# Mutating a minibinder against a Fulvivirga SRPBCC family protein

The target is an SRPBCC family protein from Fulvivirga.

Target sequence: MKNDKVEESVHRSITVEEPPEKAFEMFVNKFHEWWPQEYTWSQEVLDFIAIEPKQGGRCFERGPNGFECDWGRVIRYEPPYAITFTWQIGLNRDPVPDSDKASIVEVRFEAEDSQTHVQVNHHSFSRHGEGWQQYVAGLASAQGWSWLLDKYAAAFDTQS

Starting binder sequence: VRSKEEEIEYLIQMIQALMYKLFKMLLNGNATEEEVEEIVKELYELLEELHEADPDNEFYERQKPNVKALYKLIKEKIAR

Modelled complex:
Amino acid sequence: MKNDKVEESVHRSITVEEPPEKAFEMFVNKFHEWWPQEYTWSQEVLDFIAIEPKQGGRCFERGPNGFECDWGRVIRYEPPYAITFTWQIGLNRDPVPDSDKASIVEVRFEAEDSQTHVQVNHHSFSRHGEGWQQYVAGLASAQGWSWLLDKYAAAFDTQS
Amino acid sequence: VRSKEEEIEYLIQMIQALMYKLFKMLLNGNATEEEVEEIVKELYELLEELHEADPDNEFYERQKPNVKALYKLIKEKIAR
């Protein structure tokens, strides 16, 4: 059988020195505090970016001049241990109105003594259509989820 | 087959995708007046469809004036 993989995915993880409740809160409720401007439509003029912390919640950003755009939907919400949302950001970084043409991000928060192991499984890249292989390769690169999770972990630091 | 709620959500996201295109045109400054007018026309068509489907839709009320304002800003930028 010469079928391609059913789904293409990126698995990345990081351990943070926080209990699951704090790890979840930082990832979801405080998304604006760590999500880098490079991964937004508004870039350096971003006003706000957020994940609404509920089942069916919006993943959205706001920019200047009334700009507001959803980049996903929360399809599984199980605080403090799990959240899944659609990734409605296309191959050219354009919004993807049709969720059937979107990849999926699963995030899990597993307690490890006084720490939390945070695991990201970003999968179903083939739903983005032709060119998805370059997209998944980008998210698998050093500038992808590894870099994003470094920003997330750094947010717990109060360095001066 | 989409429910009414799913259709409204899809319309909203279609409008957002077109607003995104206008937003990029404002930031980049490389659009023609014809390109901008075509997007604005499509935006108003989708906004009408949304209003007919959901007359009390808060996204419609919020975004309709923003389309007009953004169109004006882009036209001013094109004119120099």

All structures and binding effects here are computed predictions, not measurements.

Step 1. Q13Y, Y20F and Q63T, made in the starting design, our first reference, are predicted to destabilize the complex greatly. In the reference, binder Gln13 and Tyr20, on helix 1, hydrogen-bond to target Gln88 and Asp94, while Gln63, on helix 3, bonds to the backbone of target Gly66. Phenylalanine lacks the hydroxyl that Tyr20 uses, but the mutant cannot be placed reliably, so its contacts cannot tell us which change matters.

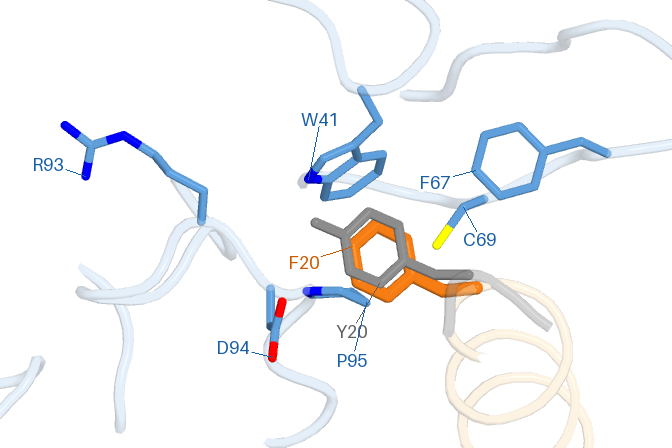
Y20F near target Trp41, Phe67, Asp94 and Pro95, with the old side chain gray, the new one orange and target residues blue. Throughout, dashed lines are the polar contacts of just the one model drawn; only those that persist from model to model count as bonds in the text.

Step 2. With M14A, Q63N and R80Q, predicted binding moves downward. Alanine only grazes target Pro97, which binder Met14 rests against. Asparagine, one carbon shorter than glutamine, loses the bond to target Gly66. Binder position 80, in a loop, makes no lasting contact either way, so the shortened side chains are the likelier causes.

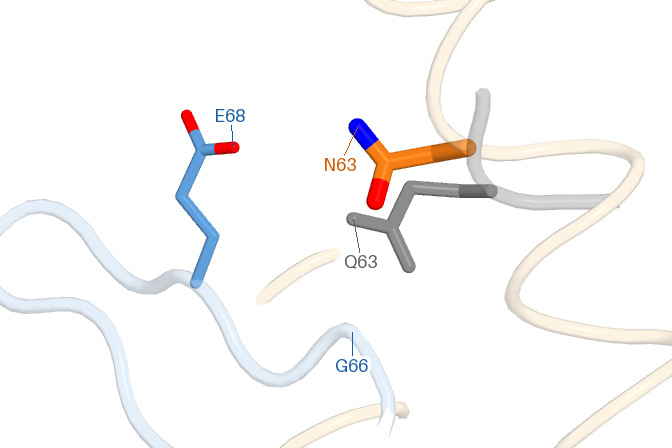
Q63N beside target Gly66 and Glu68.

Step 3. When Y10M, Y20E and Q63H enter the reference, modelled binding is much weakened. Binder Met10 keeps Tyr10's contact with target Asp98 but loses Pro97, and His63 gives up the Gly66 bond to lean on target Glu68. Binder Glu20 still touches target Trp41, Phe67 and Pro95, but puts a negative charge beside Asp94, probably an unfavorable replacement for a hydrogen bond. A new salt bridge from binder Lys24 to Asp94 does not make up the loss.

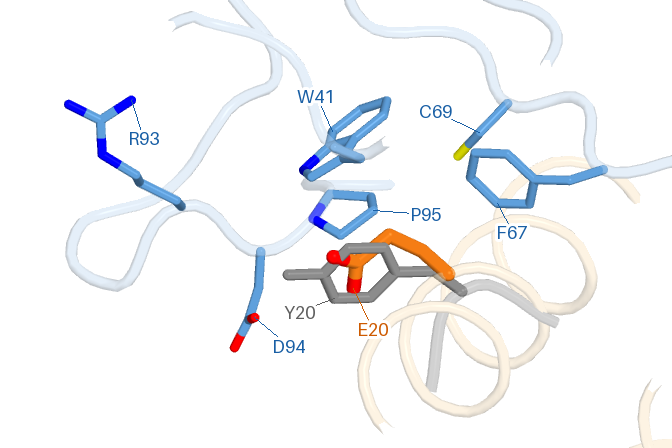
Y20E among target Trp41, Phe67, Asp94 and Pro95.

Step 4. Q13E, F23H and Q63N appear to impair predicted binding severely. Binder Glu13 loses the bond to target Gln88, and Asn63 again falls short of Gly66. His23, on binder helix 1, keeps phenylalanine's contacts with target Pro64 and Phe67 and hydrogen-bonds to Ser42. However, binder Tyr10 and Met14 both leave target Pro97, suggesting that their end of the helix loosens.

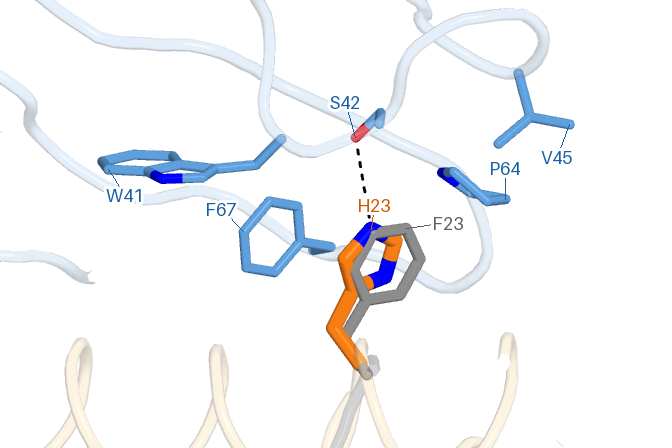
F23H near target Ser42, Pro64 and Phe67.

Step 5. The computed outcome of E9K, Y10Q and F23Y is a less stable complex. Binder Glu9 forms a salt bridge with target Arg73, whereas lysine brings like charges together. Binder Gln10 hardly reaches target Pro97, and Tyr23 keeps Pro64 but loses Ser42 and Phe67. The bond from binder Gln13 to target Gln88 also disappears, so the damage may have several sources.

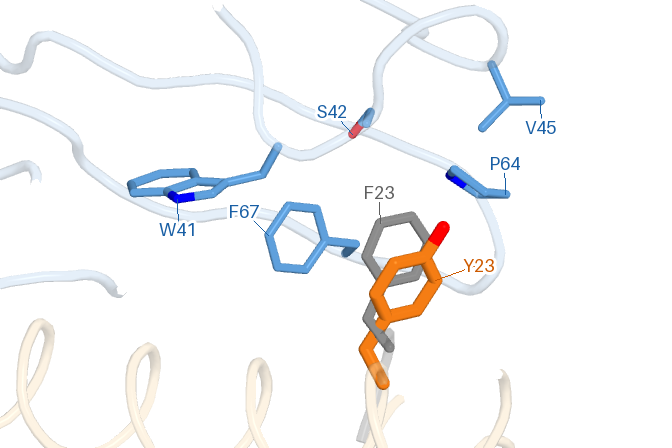
F23Y near target Ser42, Pro64 and Phe67.

Step 6. For Q13L, Q16R and Y20W, the direction of predicted binding is sharply downward. Binder Leu13 and Trp20 keep their nonpolar contacts but lose the bonds to target Gln88 and Asp94. Binder Arg16 exchanges glutamine's hydrogen bonds to target Asp70 for salt bridges with Glu68 and Asp70, while approaching the positive Arg58. Meanwhile, binder Arg62 and Gln63 lose their links to target Glu68 and Gly66. New salt bridges may simply displace existing interactions.

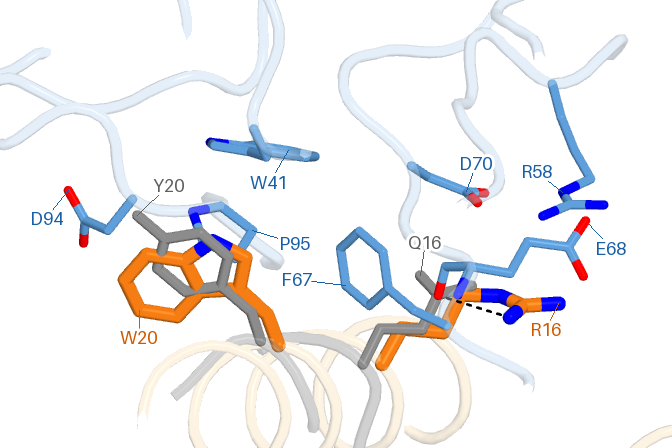
Y20W and Q16R with target Trp41, Arg58, Phe67, Glu68, Asp70 and Asp94.

Step 7. Introducing Q13E and Y20I weakens modelled binding drastically. No trustworthy binding arrangement emerges, so we can only reason from chemistry. Glutamate cannot donate a hydrogen bond as binder Gln13 can, and isoleucine has neither the ring that Tyr20 lays against target Trp41 and Phe67 nor its hydroxyl.

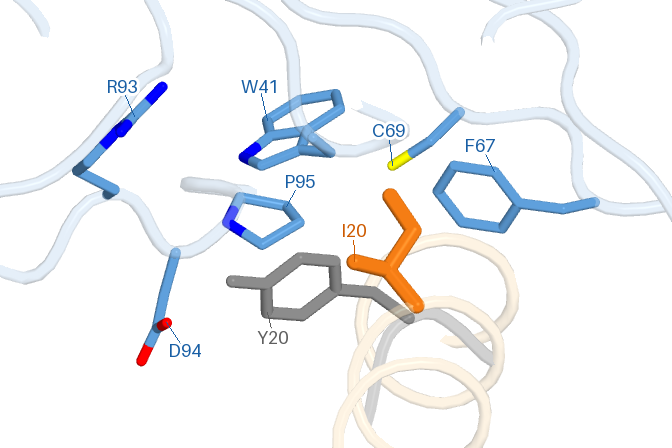
Y20I, laid onto the earlier design's pose, near target Trp41, Phe67, Asp94 and Pro95.

Step 8. L26M and R62H appear to impair predicted binding. Binder position 26 only brushes target Asn65 with either side chain. Binder Arg62, on helix 3, forms a salt bridge with target Glu68, while the shorter, mostly neutral histidine holds no lasting contact. That bridge seems worth having, even with the positive target Arg58 nearby.

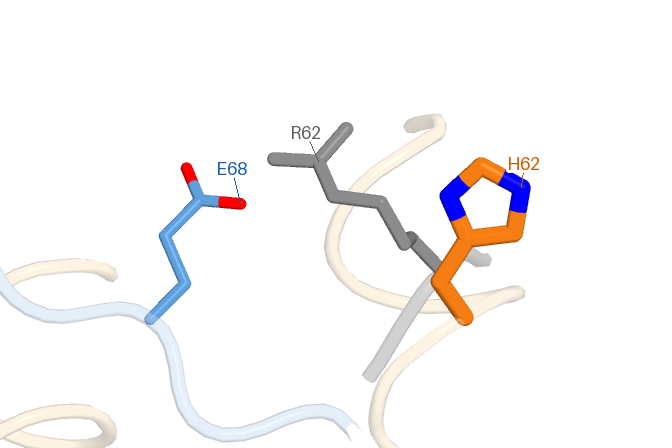
R62H beside target Glu68.

Step 9. E9A and Q13N are predicted to stabilize the complex. Binder Ala9 gives up the salt bridge with target Arg73 but still touches that residue. Binder Asn13 stays against target Pro97 and moves its hydrogen bond from Gln88 to Asp70. The new partner may suit the helix better, though the contacts do not clearly explain the gain. Both mutations pass into the new reference.

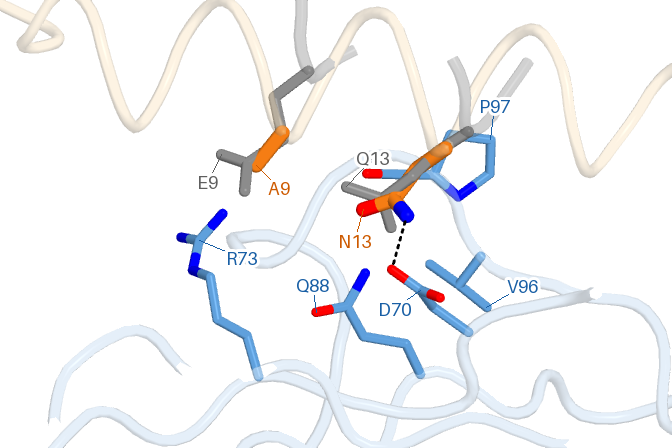
Q13N and E9A with target Asp70, Arg73, Gln88 and Pro97.

Step 10. With S3T, N13R and Q16G, predicted binding moves strongly upward. Binder Arg13 lies along target Asp70, Gln88 and Pro97 and hydrogen-bonds to Ser99 and the Pro97 backbone, despite the nearby charge of Arg73. Binder Gly16 surrenders glutamine's bonds to target Asp70, while Thr3, like serine, makes no persistent contact. Binder Ala17, Phe23 and Phe59 gain contacts with target Pro95, Pro64 and Arg58, respectively. Perhaps removing the side chain at 16 lets the helix settle closer as arginine anchors it, but the effects are not separated. All three mutations join the reference.

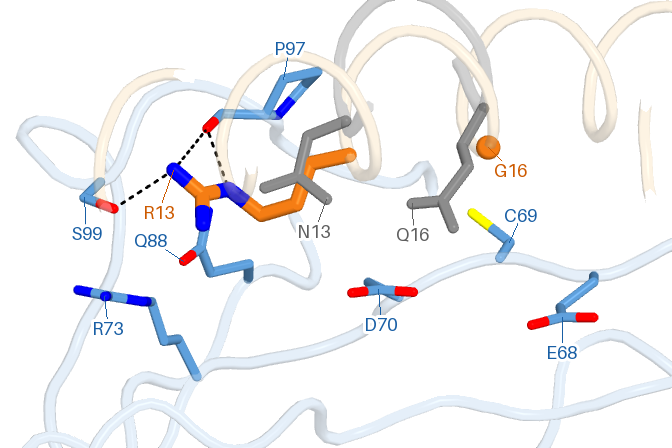
N13R and Q16G with target Glu68, Cys69, Asp70, Arg73, Gln88, Pro97 and Ser99.

Step 11. When R13N and M19Q enter this reference, modelled binding is greatly weakened. Binder Asn13 keeps the bond to the target Pro97 backbone but no longer reaches Asp70, Gln88 or Ser99. Binder position 19 skims target Gly66, Phe67 and Glu68 before and after, and Gln63 loses its Gly66 bond. Arginine's lost reach is a plausible cause, though Gln19 may contribute.

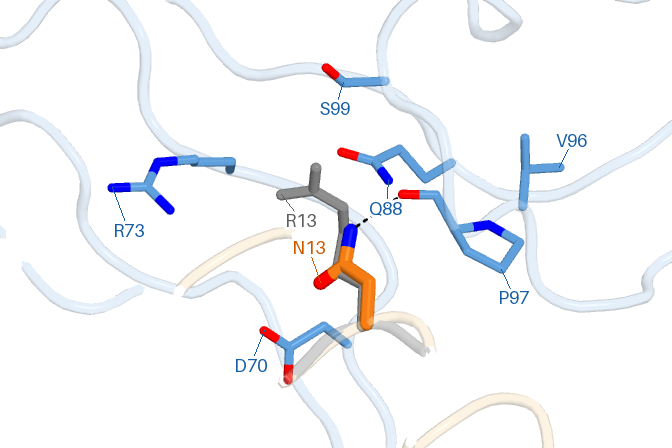
R13N with target Asp70, Gln88, Pro97 and Ser99.

Step 12. M19Q and Q63Y appear to impair predicted binding heavily. Binder Gln19 gains hydrogen bonds to the backbone of target Gly66 and Glu68, but Tyr63 loses glutamine's bond to Gly66. Binder Tyr20 also loses its bond to target Asp94, and Phe23 leaves Pro64 and Phe67. The new bonds seem to come at the expense of the aromatic contacts.

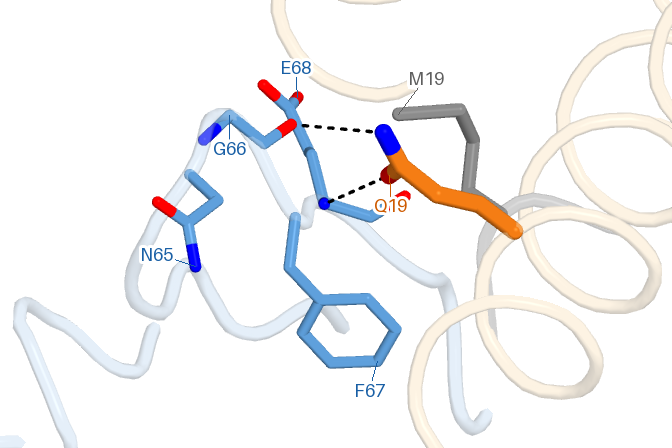
M19Q beside target Gly66, Phe67 and Glu68.

Step 13. The computed outcome of R13N and Q63Y is a destabilized complex. Binder Asn13 bonds to target Arg73 and the Pro97 backbone, but again misses Asp70, Gln88 and Ser99. Binder Tyr63 trades the Gly66 bond for contact with target Glu68, which binder Phe59 vacates. A new salt bridge between binder Arg2 and target Asp98 is not enough to compensate.

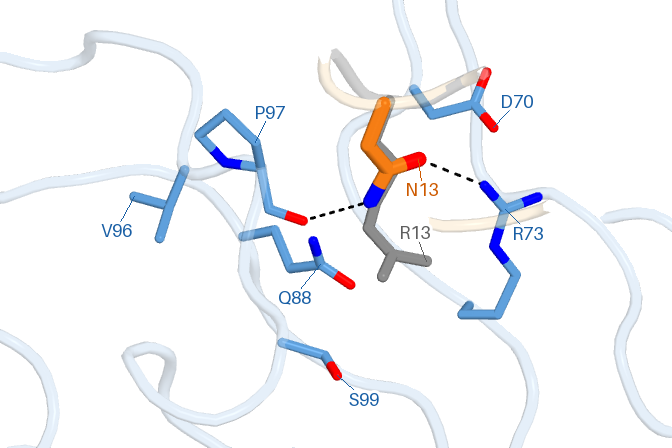
R13N with target Asp70, Arg73, Pro97 and Ser99.

Step 14. For A9D, R13N and M19Q, predicted binding goes down. Binder Asp9 makes a salt bridge with target Arg73, Asn13 again covers less ground than arginine, and Gln19 bonds to the target Glu68 backbone. Binder Gln63 switches from target Gly66 to Glu68. This design differs from step 11 only by A9D and loses less, suggesting that an acid facing Arg73 helps in this background.

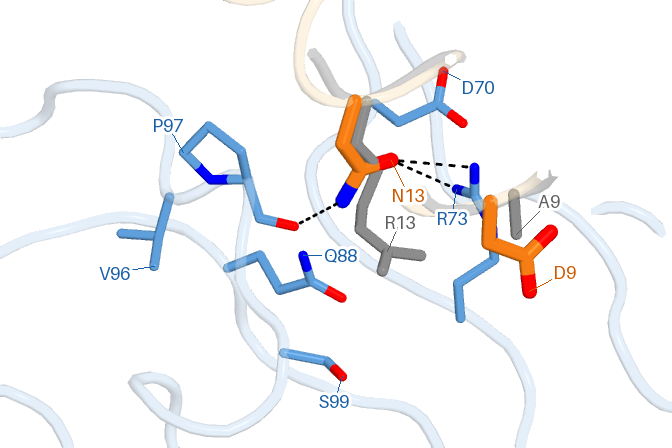
R13N and A9D with target Asp70, Arg73, Pro97 and Ser99.

Step 15. Introducing M14V and L73V leaves modelled binding essentially unchanged. Binder Val14 still rests against target Pro97, so a smaller hydrophobic side chain seems sufficient. Binder position 73, on helix 3, remains at the fringe of target Asn65. Neither mutation is carried forward.

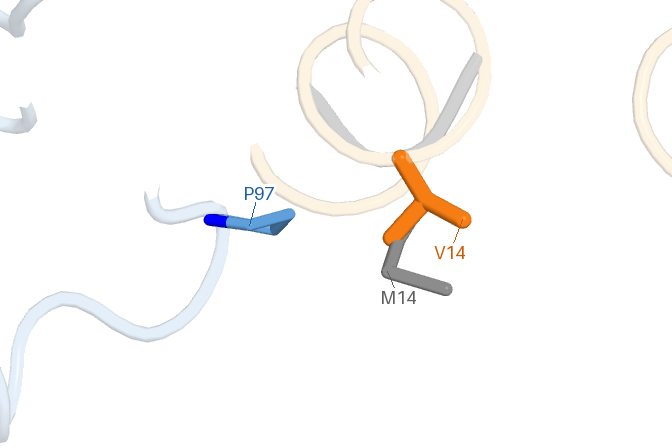
M14V beside target Pro97.

Step 16. Y20V and L73I appear to impair predicted binding. Binder Val20 touches target Trp41, Phe67, Cys69 and Pro95 but cannot hydrogen-bond to Asp94, which instead pairs with binder Lys24. Binder Ile73 is as peripheral as leucine, so losing the tyrosine is the likelier cause.

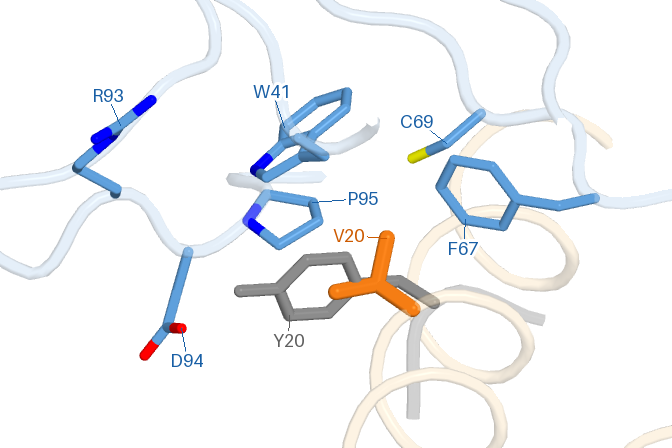
Y20V among target Trp41, Phe67, Cys69, Asp94 and Pro95.

The best design is the reference from step 10. It carries S3T, E9A, Q13R and Q16G, and is predicted to bind far better than the start, with a confidently modelled interface.

Final binder sequence: VRTKEEEIAYLIRMIGALMYKLFKMLLNGNATEEEVEEIVKELYELLEELHEADPDNEFYERQKPNVKALYKLIKEKIAR

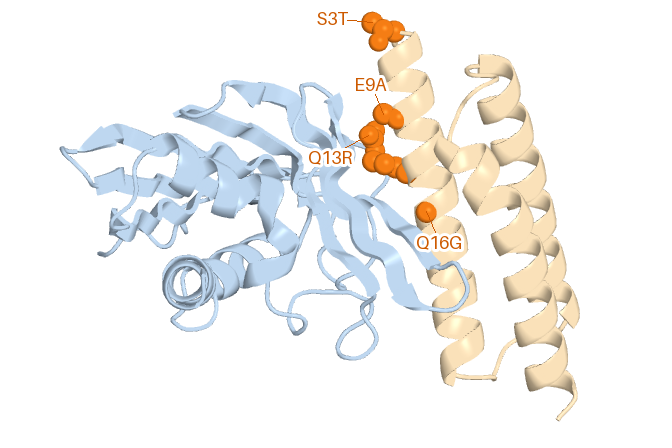
The whole final complex, with the target pale blue, the binder pale orange and side chains that differ from the start as orange spheres.

What does this target want? Mutations always come in groups here, so advice on single positions is an inference. On binder helix 1, the predictions favor arginine at 13, long enough to reach target Pro97 and Ser99, together with glycine at 16. They favor tyrosine at 20, with its ring against target Trp41, Phe67 and Pro95 and its hydroxyl at Asp94, and phenylalanine at 23 against Pro64 and Phe67. Binder Tyr10, Ala17 and methionine or valine at 14 cover target Pro97. Alanine serves at binder position 9, and aspartate may also suit it.

On binder helix 3, the predictions favor Phe59 against target Arg58 and Glu68, Arg62 for its salt bridge with Glu68, and Gln63 for its bond to the Gly66 backbone. They argue against replacing binder Tyr20 or Gln63, putting glutamine at 19, or placing lysine at 9 opposite target Arg73. They also disfavor designs that gain a polar contact while disturbing the aromatic packing around it.